# A minibinder against Clostridium methionine synthase

The binder covers a mostly helical surface of methionine synthase from Clostridium, where a patch of leucine, methionine and isoleucine side chains is bordered by loops and charged residues.

Target sequence: MDIKISKKEVLRYLGYRNQILSHDMENLIDITIDEAYKLVKPRYVYRYFEILSKDINYLELKDTNVYMKGKDISVHLNGSKECYLMAVTLGVEIDKKIRYYEHSSLTKAMILDACATTAVESACDIVCSIIKNDLKKVGLTITRRYSPGYGDFDINIQREILNLVDAEKLIGLTITRNNILIPRKSVTAVVGVIDEKLDYKTFEKCKSCPNYSKCAYRKESDRCGS

Starting binder, 87 residues: EEEEEEEEEEETLEELKEEIKEIKKELKEEIEKNGFKDPEEYDKFMGNLIFRAFRFFLKMENAGMEIGDDSKELFRLVKKLRSFFRR

Here is the predicted structure of the unmutated complex.
Amino acid sequence: MDIKISKKEVLRYLGYRNQILSHDMENLIDITIDEAYKLVKPRYVYRYFEILSKDINYLELKDTNVYMKGKDISVHLNGSKECYLMAVTLGVEIDKKIRYYEHSSLTKAMILDACATTAVESACDIVCSIIKNDLKKVGLTITRRYSPGYGDFDINIQREILNLVDAEKLIGLTITRNNILIPRKSVTAVVGVIDEKLDYKTFEKCKSCPNYSKCAYRKESDRCGS
Amino acid sequence: EEEEEEEEEEETLEELKEEIKEIKKELKEEIEKNGFKDPEEYDKFMGNLIFRAFRFFLKMENAGMEIGDDSKELFRLVKKLRSFFRR
């Protein structure tokens, strides 16, 4: 997996806009990006599911006894009869290094944390592209990914997603009793399957949303969320 | 113009200790608000607070200030605020 740690995105997670960025800050960011590339071990899993029933407040996944609860996820997947559940991790080594820096250099900890966030989102974008490219062969595409804990999408579903995709066995990704992912720099998400022609319409509706600038500014692939 | 801003004055240890308290207070207040009136205002506040914390950590380290409970708490608050920002 060939992820990209965009310096522009790292700077965004550091809160950079147009402030003065000293040579020392910029050099440290560049060095830490290089370090992040050496630490990440991206792994992923995804699995196809049919959506059996829909309601304004939940969707049922066929043959699972799992219900995705929330109005926002129900609206997000309204045009989908099928979905993919996905899980992505960067492995434990980058988590360990961030924790080490928390005791030795909070500057490096903050930069490496921003690098890790950028890296895991890049890995998610690649996974979504893989799914999208396979679906394109049959005139289908995907919605933007949607993660538990965003909007009113119940964070508790995260455990069910991990179980349904066999994430522990396949990629070593687990969860604590308090819904904390291990490794920490990991993502779970849902993508809906839609007709390729509807992808344009879905994007246009997001642009007319009162919160569009906020949503679009956060992530390229994550343009829909409360 | 050749110089856009005055070079930052060297801060004393006492000034750095006061600055960290101010940044922590603002971060706690933003975390408790749970919402924002305007997307552009939200982005400006988030960026400013996170970048102030980043700059502070560099100043702290350049001054030889040790990592203590206050700076560890600031780091945790930044991560928490960033989680509300992330999506």

All structures here are computed, so every effect on binding is a prediction rather than a measurement.

At the start, binder helix 3 lays Ile50, Phe51, Phe54, Phe57 and Leu58 across the patch around target Leu14, Met25, Leu106 and Met110. Helix 4 adds Phe75, while binder Lys79, Arg82 and Arg86 pair with target Glu102, Asp113 and Glu121. Each round modifies the best design so far, called the reference.

## The margins of helix 3

Round 1 makes Lys37→Arg and Ala53→Thr, which together raise predicted affinity over the starting design. Neither position holds a lasting target contact before or after. The binder shifts, bringing its Ile67 against target Ser105, its Phe75 against target Ile98, and its Lys72 into a hydrogen bond with target His103. The benefit may therefore be indirect, and both substitutions enter the reference.

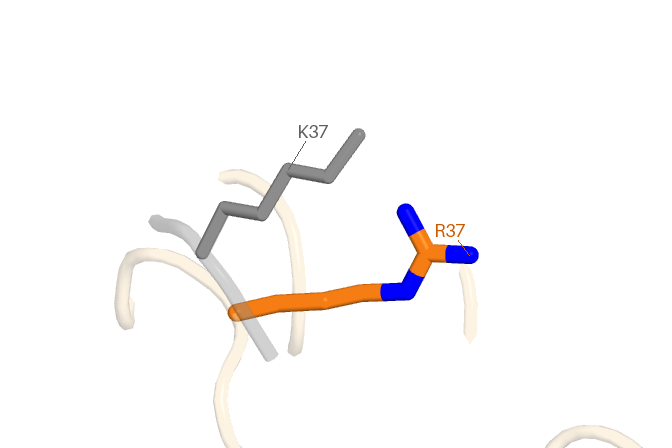
Lys37→Arg, with the old side chain gray and the new one orange; target residues, blue in close-ups, are too distant to appear here. Each close-up shows one of several predicted models, with close polar atoms joined by dashes; the text follows the consensus of the predictions, so the two can differ.

## Helix 4 and the loop before it

In round 2, after Lys72→Val, Arg82→Tyr and Phe84→His, modelled binding deteriorates, and the reference stands. Val72 cannot keep the hydrogen bond to target His103. Tyr82 still rests against target Tyr13 but loses the arginine's hydrogen bond to that backbone and its salt bridge to target Asp113. Position 84 stays out of contact. The lost polar pairings are a plausible cause, though their shares cannot be separated.

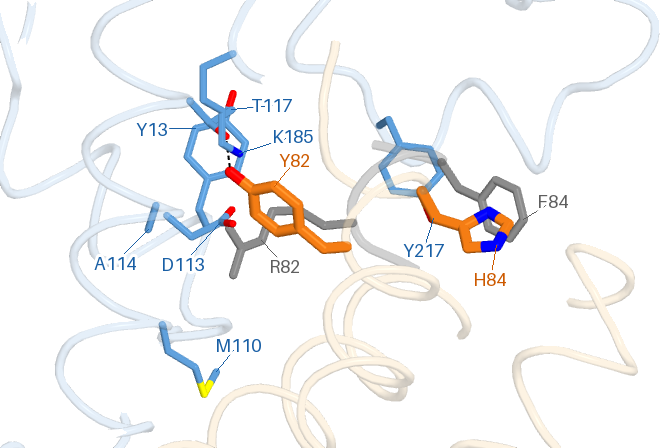
Arg82→Tyr and Phe84→His, with target residues including Tyr13, Met110 and Asp113.

Round 3 tries Ile67→Val, which I'd call neutral for predicted binding. The shorter side chain keeps target His103 and Leu106 while letting go of Ser104 and Ser105, suggesting that these serine contacts add little. The reference keeps isoleucine.

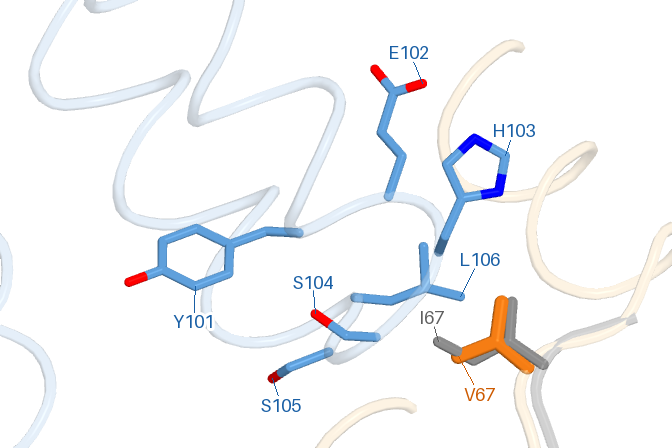
Ile67→Val beside target residues Tyr101 through Leu106.

## The polar rim and the binder's tail

The round 4 variant, with Lys44→Asn, Arg55→Ile and Ser83→Lys, shows essentially unchanged computed binding and is set aside. Asn44 forms a hydrogen bond with target Arg17, and Lys83 gains a backbone hydrogen bond with target Tyr150, but position 55 leaves target Met25 as the pose moves. Gains and losses may cancel, or each may be minor.

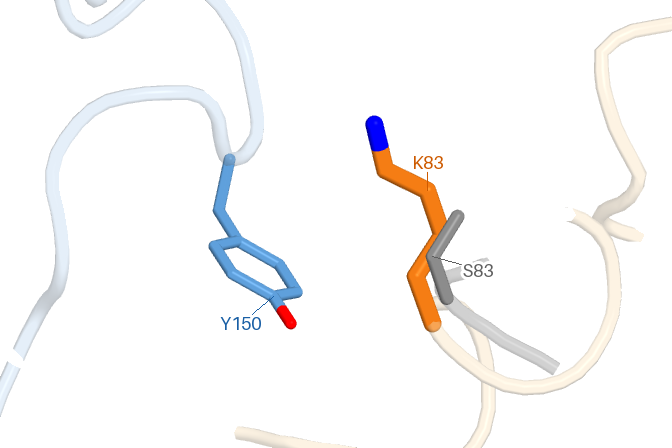
Ser83→Lys beside target Tyr150.

Against the reference, round 5's Asp43→Glu, Arg55→Gln and Phe85→Met raise expected affinity. The longer Glu43 forms a salt bridge with target Arg12 in place of Arg17. Where Phe85 only grazed target Tyr13, the flexible Met85 settles against both Tyr13 and Arg12, with a backbone hydrogen bond to the latter. Gln55 gives up target Met25. Engaging Arg12 from both helices may explain the gain, although the whole pose also adjusts. All three substitutions carry forward.

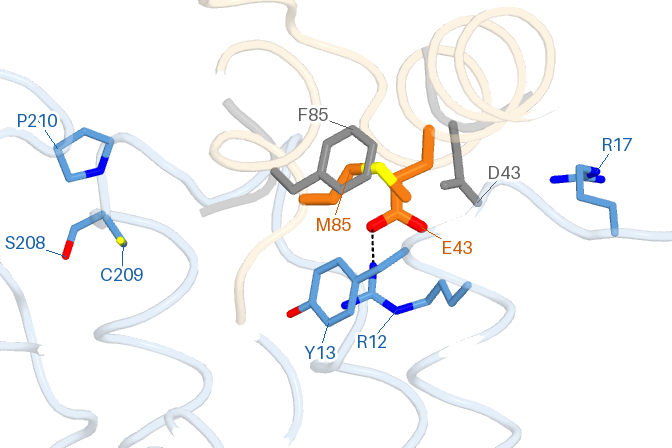
Asp43→Glu and Phe85→Met, with target residues including Arg12, Tyr13 and Arg17.

After Glu43→Asp and Arg86→His in round 6, predicted binding remains comparable, and neither is kept. Asp43 loses the salt bridge to target Arg12. His86 gives up target Tyr13, Thr117 and the Glu121 salt bridge, but gains a backbone hydrogen bond with Arg12. Those salt bridges appear dispensable in this combination, perhaps because water competes for charges at the rim.

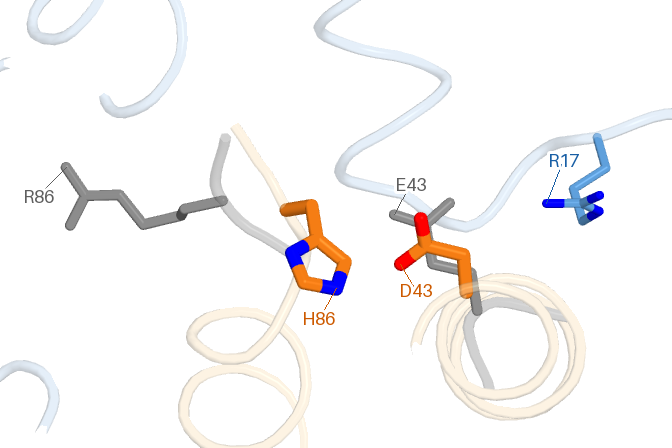
Arg86→His and Glu43→Asp with target Arg17, the old binder overlaid on the new pose.

## The outskirts of the interface

I'd call round 7's Glu7→Met neutral for modelled binding. This helix 1 position has no stable hold on the target with either side chain, and the reference keeps glutamate.

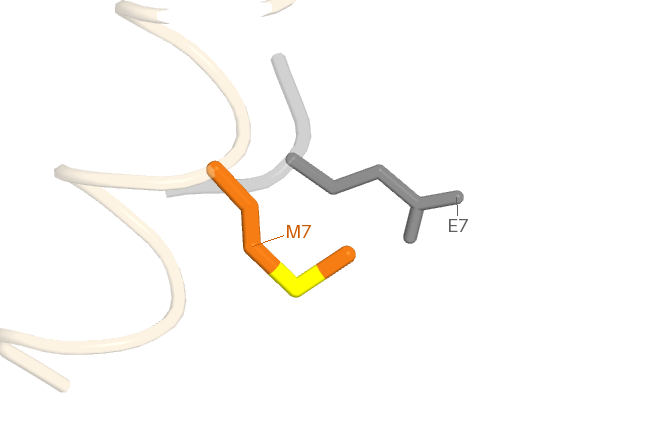
Glu7→Met, with the old binder overlaid on the new pose and no target residue near enough to draw.

The Phe36→Met variant of round 8 shows improved predicted binding and becomes the reference. Neither side chain at this loop position steadily engages the target. Elsewhere, binder Ile50 gains target Met110, while binder Lys44 and Arg87 lose target Arg17 and Tyr217, respectively. A subtle resettling of helix 3 is possible, but the contacts do not clearly explain the result.

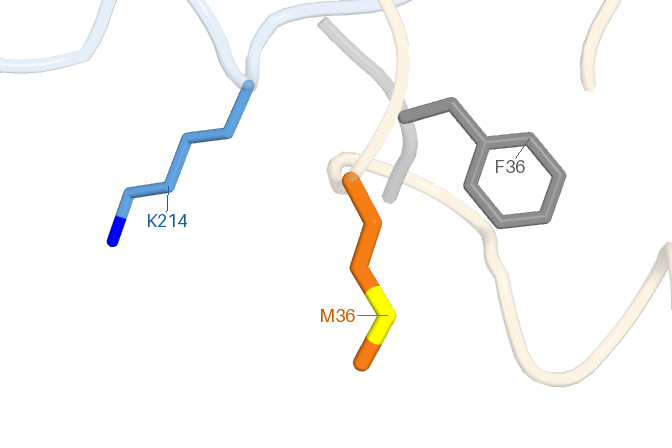
Phe36→Met with target Lys214.

## The hydrophobic patch and its flanks

Relative to the reference, round 9's Glu7→Met, Ile50→Arg and Phe54→Leu lower computed affinity and are dropped. Ile50 lay against target Leu14, Gly15 and Met110, whereas Arg50 makes a hydrogen bond to the backbone of target Tyr13. Leu54 keeps the phenylalanine's partners, and Met7 just brushes target Ile20. The pose shifts, and binder Glu43 loses target Arg12. Placing a charge on a nonpolar patch is a likely cost, though this round cannot isolate it.

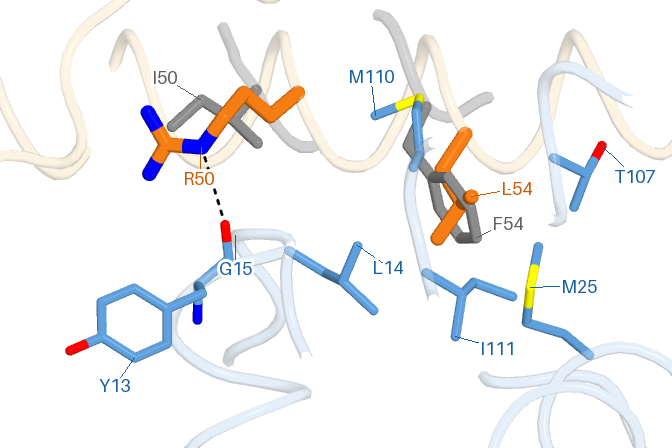
Phe54→Leu and Ile50→Arg, with target residues including Tyr13, Leu14, Met25 and Met110.

With Phe54→Leu alone in round 10, expected binding remains comparable. Leucine retains target Leu14, Met25, Met110 and Ile111, losing Thr107. The site seems to accept a sizeable hydrophobic side chain without requiring a ring, which points to Arg50 as the problem in round 9. Phe54 stays in the reference.

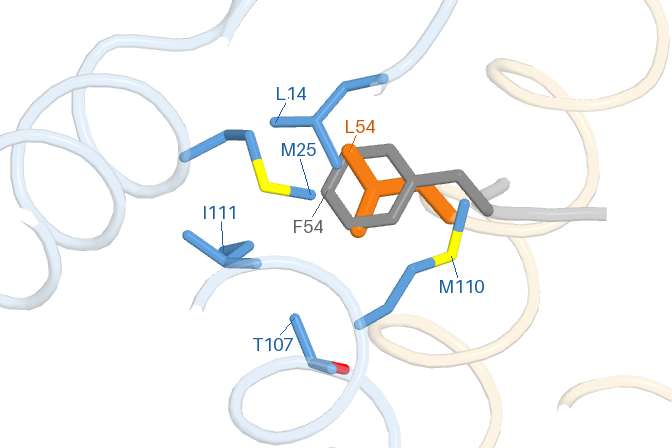
Phe54→Leu among target Leu14, Met25, Thr107, Met110 and Ile111.

Round 11 pairs Ile50→Arg with Leu58→Phe, and I'd call it a loser for predicted binding. Phe58 extends from target Met25 to Asp24, Leu28 and Thr107. Arg50 still lies along target Leu14 and Met110 but loses Gly15, and binder Pha­lanine contacts shift too, with Phe75 leaving target Ile98 and Asp113. The broader contact at position 58 apparently does not make up for the costs, and neither substitution is kept.

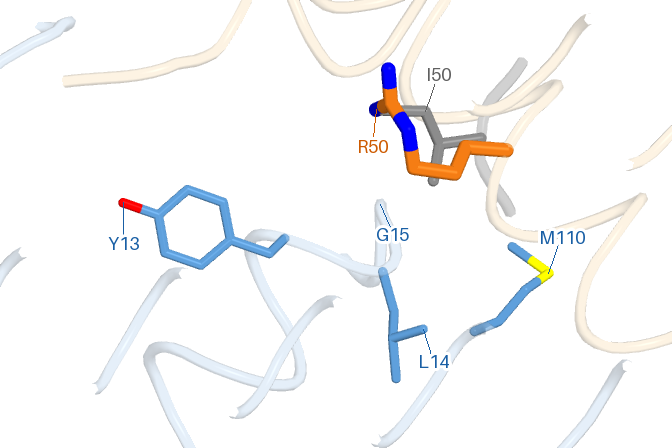
Ile50→Arg beside target Tyr13, Leu14, Gly15 and Met110.

The round 12 variant, Glu40→Lys with Ile50→Arg, shows reduced modelled binding and is discarded. Lys40 only grazes target Asn211, and Arg50 merely skims the patch that isoleucine covered. Binder Glu43 and Met85 also lose their polar bonds to target Arg12, so the disturbance seems to reach the rim.

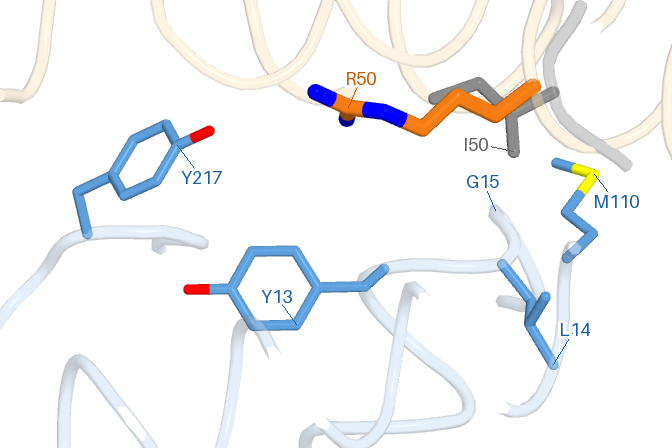
Ile50→Arg with target Tyr13, Leu14, Gly15, Met110 and Tyr217.

In round 13, Glu40→Asp and Phe75→Tyr keep predicted affinity at the reference level and are not adopted. Tyr75 gains a hydrogen bond to target Glu102 and retains Leu106, Ala109 and Met110, but loses Ile98 and Asp113. Asp40 hardly reaches target Ala216. The added hydroxyl appears to trade some packing for a polar bond of similar worth.

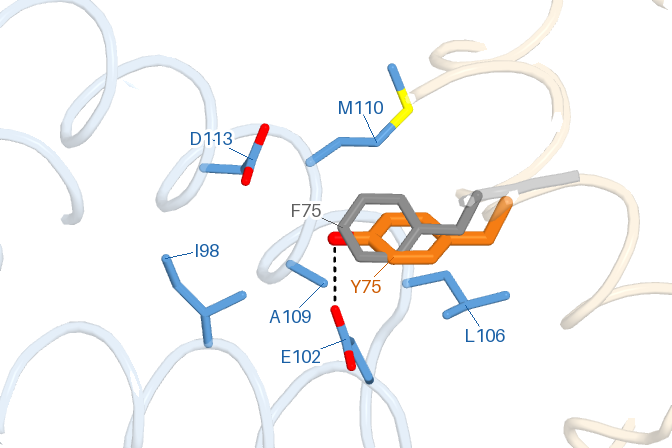
Phe75→Tyr, with target residues including Ile98, Glu102, Leu106 and Met110.

After Pro39→Met and Met60→Val in round 14, computed binding deteriorates sharply, and the reference stands. Met39 leans on target Arg218, which proline only brushed, while Val60 loses a faint contact with target Leu106. Binder Ile50 and Ile67 lose target Met110 and His103, respectively. These modest changes hardly explain so large a drop. Proline often suits the start of a helix and valine is a poor helix former, so helix 3 itself may suffer.

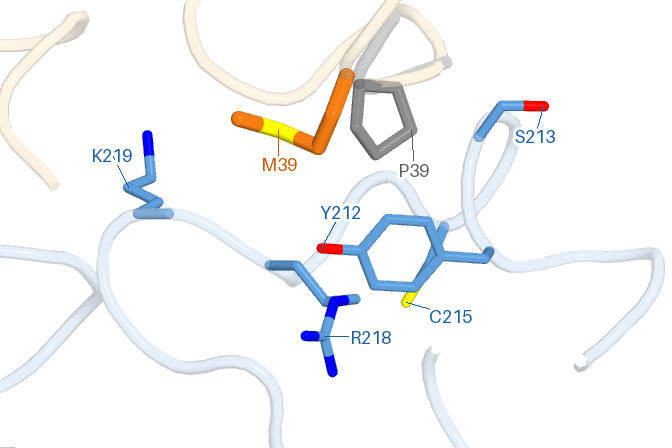
Pro39→Met, with target residues including Cys215 and Arg218.

Round 15 combines Glu40→Lys, Ile50→Arg and Arg76→Tyr, which I'd call a heavy loser for predicted binding. Arg50 again skims its patch, and positions 40 and 76 hold no lasting target contact. Binder Glu43, Lys72 and Phe75 lose target Arg12, His103 and Ile98, respectively. Tyr76 is the only difference from round 12, so it may deepen the loss by unsettling its helix 4 neighbours. Nothing carries forward.

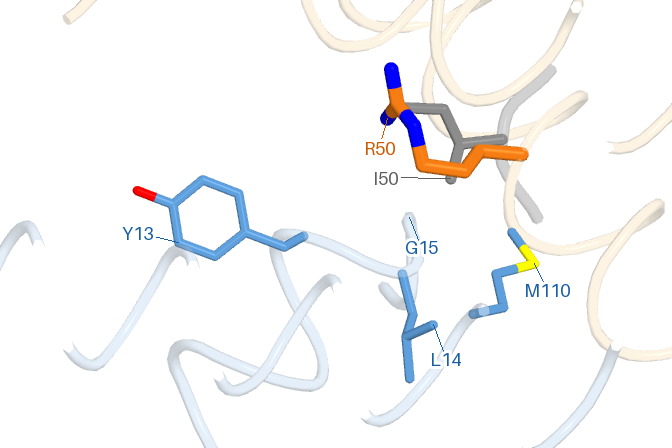
Ile50→Arg near target Tyr13, Leu14, Gly15 and Met110.

The round 16 variant, Ile50→Arg alone, shows reduced expected binding and is not kept. Close packing against target Leu14, Gly15 and Met110 gives way to glancing contact, and binder Arg82 and Met85 lose hydrogen bonds to target Met110 and Arg12, respectively. This substitution is thus enough to cause a loss. Every variant carrying it fares worse however the arginine lies, probably because a long, charged side chain is a poor match for this nonpolar site.

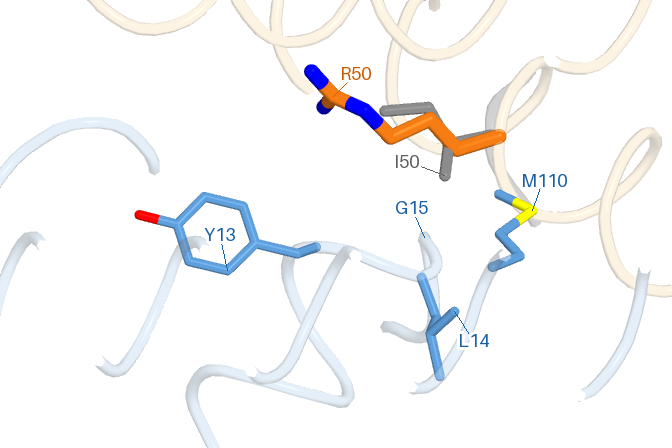
Ile50→Arg and target residues Tyr13, Leu14, Gly15 and Met110.

## The periphery at helix 1

Round 17 revisits Glu7→Met, now alongside Met36, and it keeps predicted affinity at the reference level. As in round 7, neither side chain engages the target, and glutamate stays.

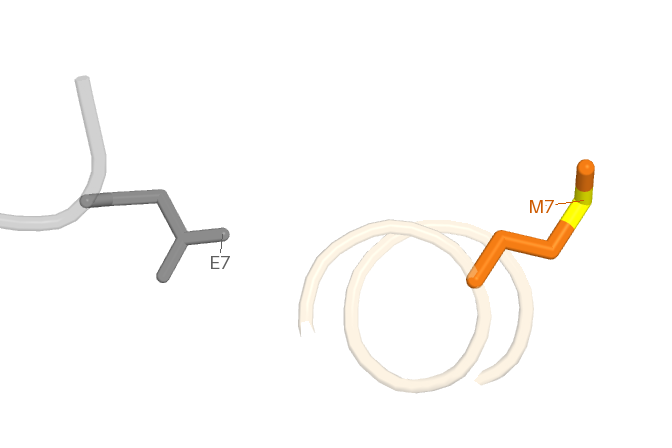
Glu7→Met, with the old binder superposed on the new pose and no target residue in range.

## The whole interface

The best design is the round 8 reference, carrying Phe36→Met, Lys37→Arg, Asp43→Glu, Ala53→Thr, Arg55→Gln and Phe85→Met. It is predicted to bind far better than the start, and its interface is modelled with confidence.

Final sequence: EEEEEEEEEEETLEELKEEIKEIKKELKEEIEKNGMRDPEEYEKFMGNLIFRTFQFFLKMENAGMEIGDDSKELFRLVKKLRSFMRR

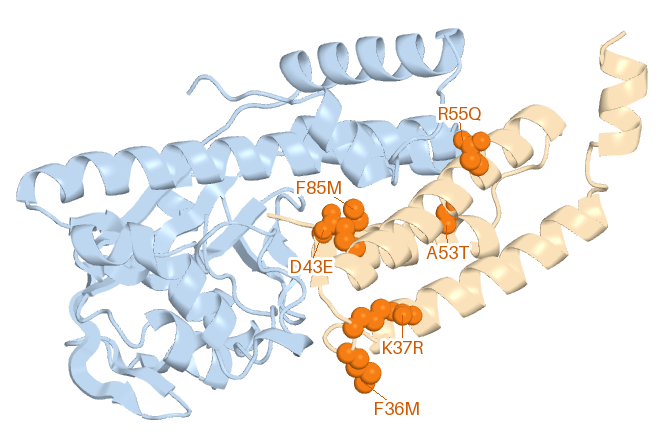
The final complex, with the target pale blue, the binder pale orange and side chains that differ from the start as orange spheres.

The predictions favor a hydrophobic centre, with binder Ile50, Phe54, Phe57, Leu58, Phe75 and Val78 covering target Leu14, Met25, Leu106 and Met110. Position 50 does better with nonpolar isoleucine than with arginine. Leucine at 54, valine at 67 and tyrosine at 75 appear tolerated, without gain.

Around that centre, the favored design supplies polar partners: binder Glu61 for target Ser105 and Thr107, Lys72 for target His103, Lys79 for target Glu102, and Arg82 for target Asp113 and the Tyr13 backbone. Binder Glu43 and Met85 meet target Arg12, although the salt bridges from positions 43 and 86 look replaceable. Binder Met36, Arg37 and Thr53 are worth retaining despite their lack of steady contact.

The predictions argue against arginine at 50, especially together with lysine at 40 and tyrosine at 76. They also disfavor combining Pro39→Met with Met60→Val, and the set of substitutions that removes both Lys72 and Arg82.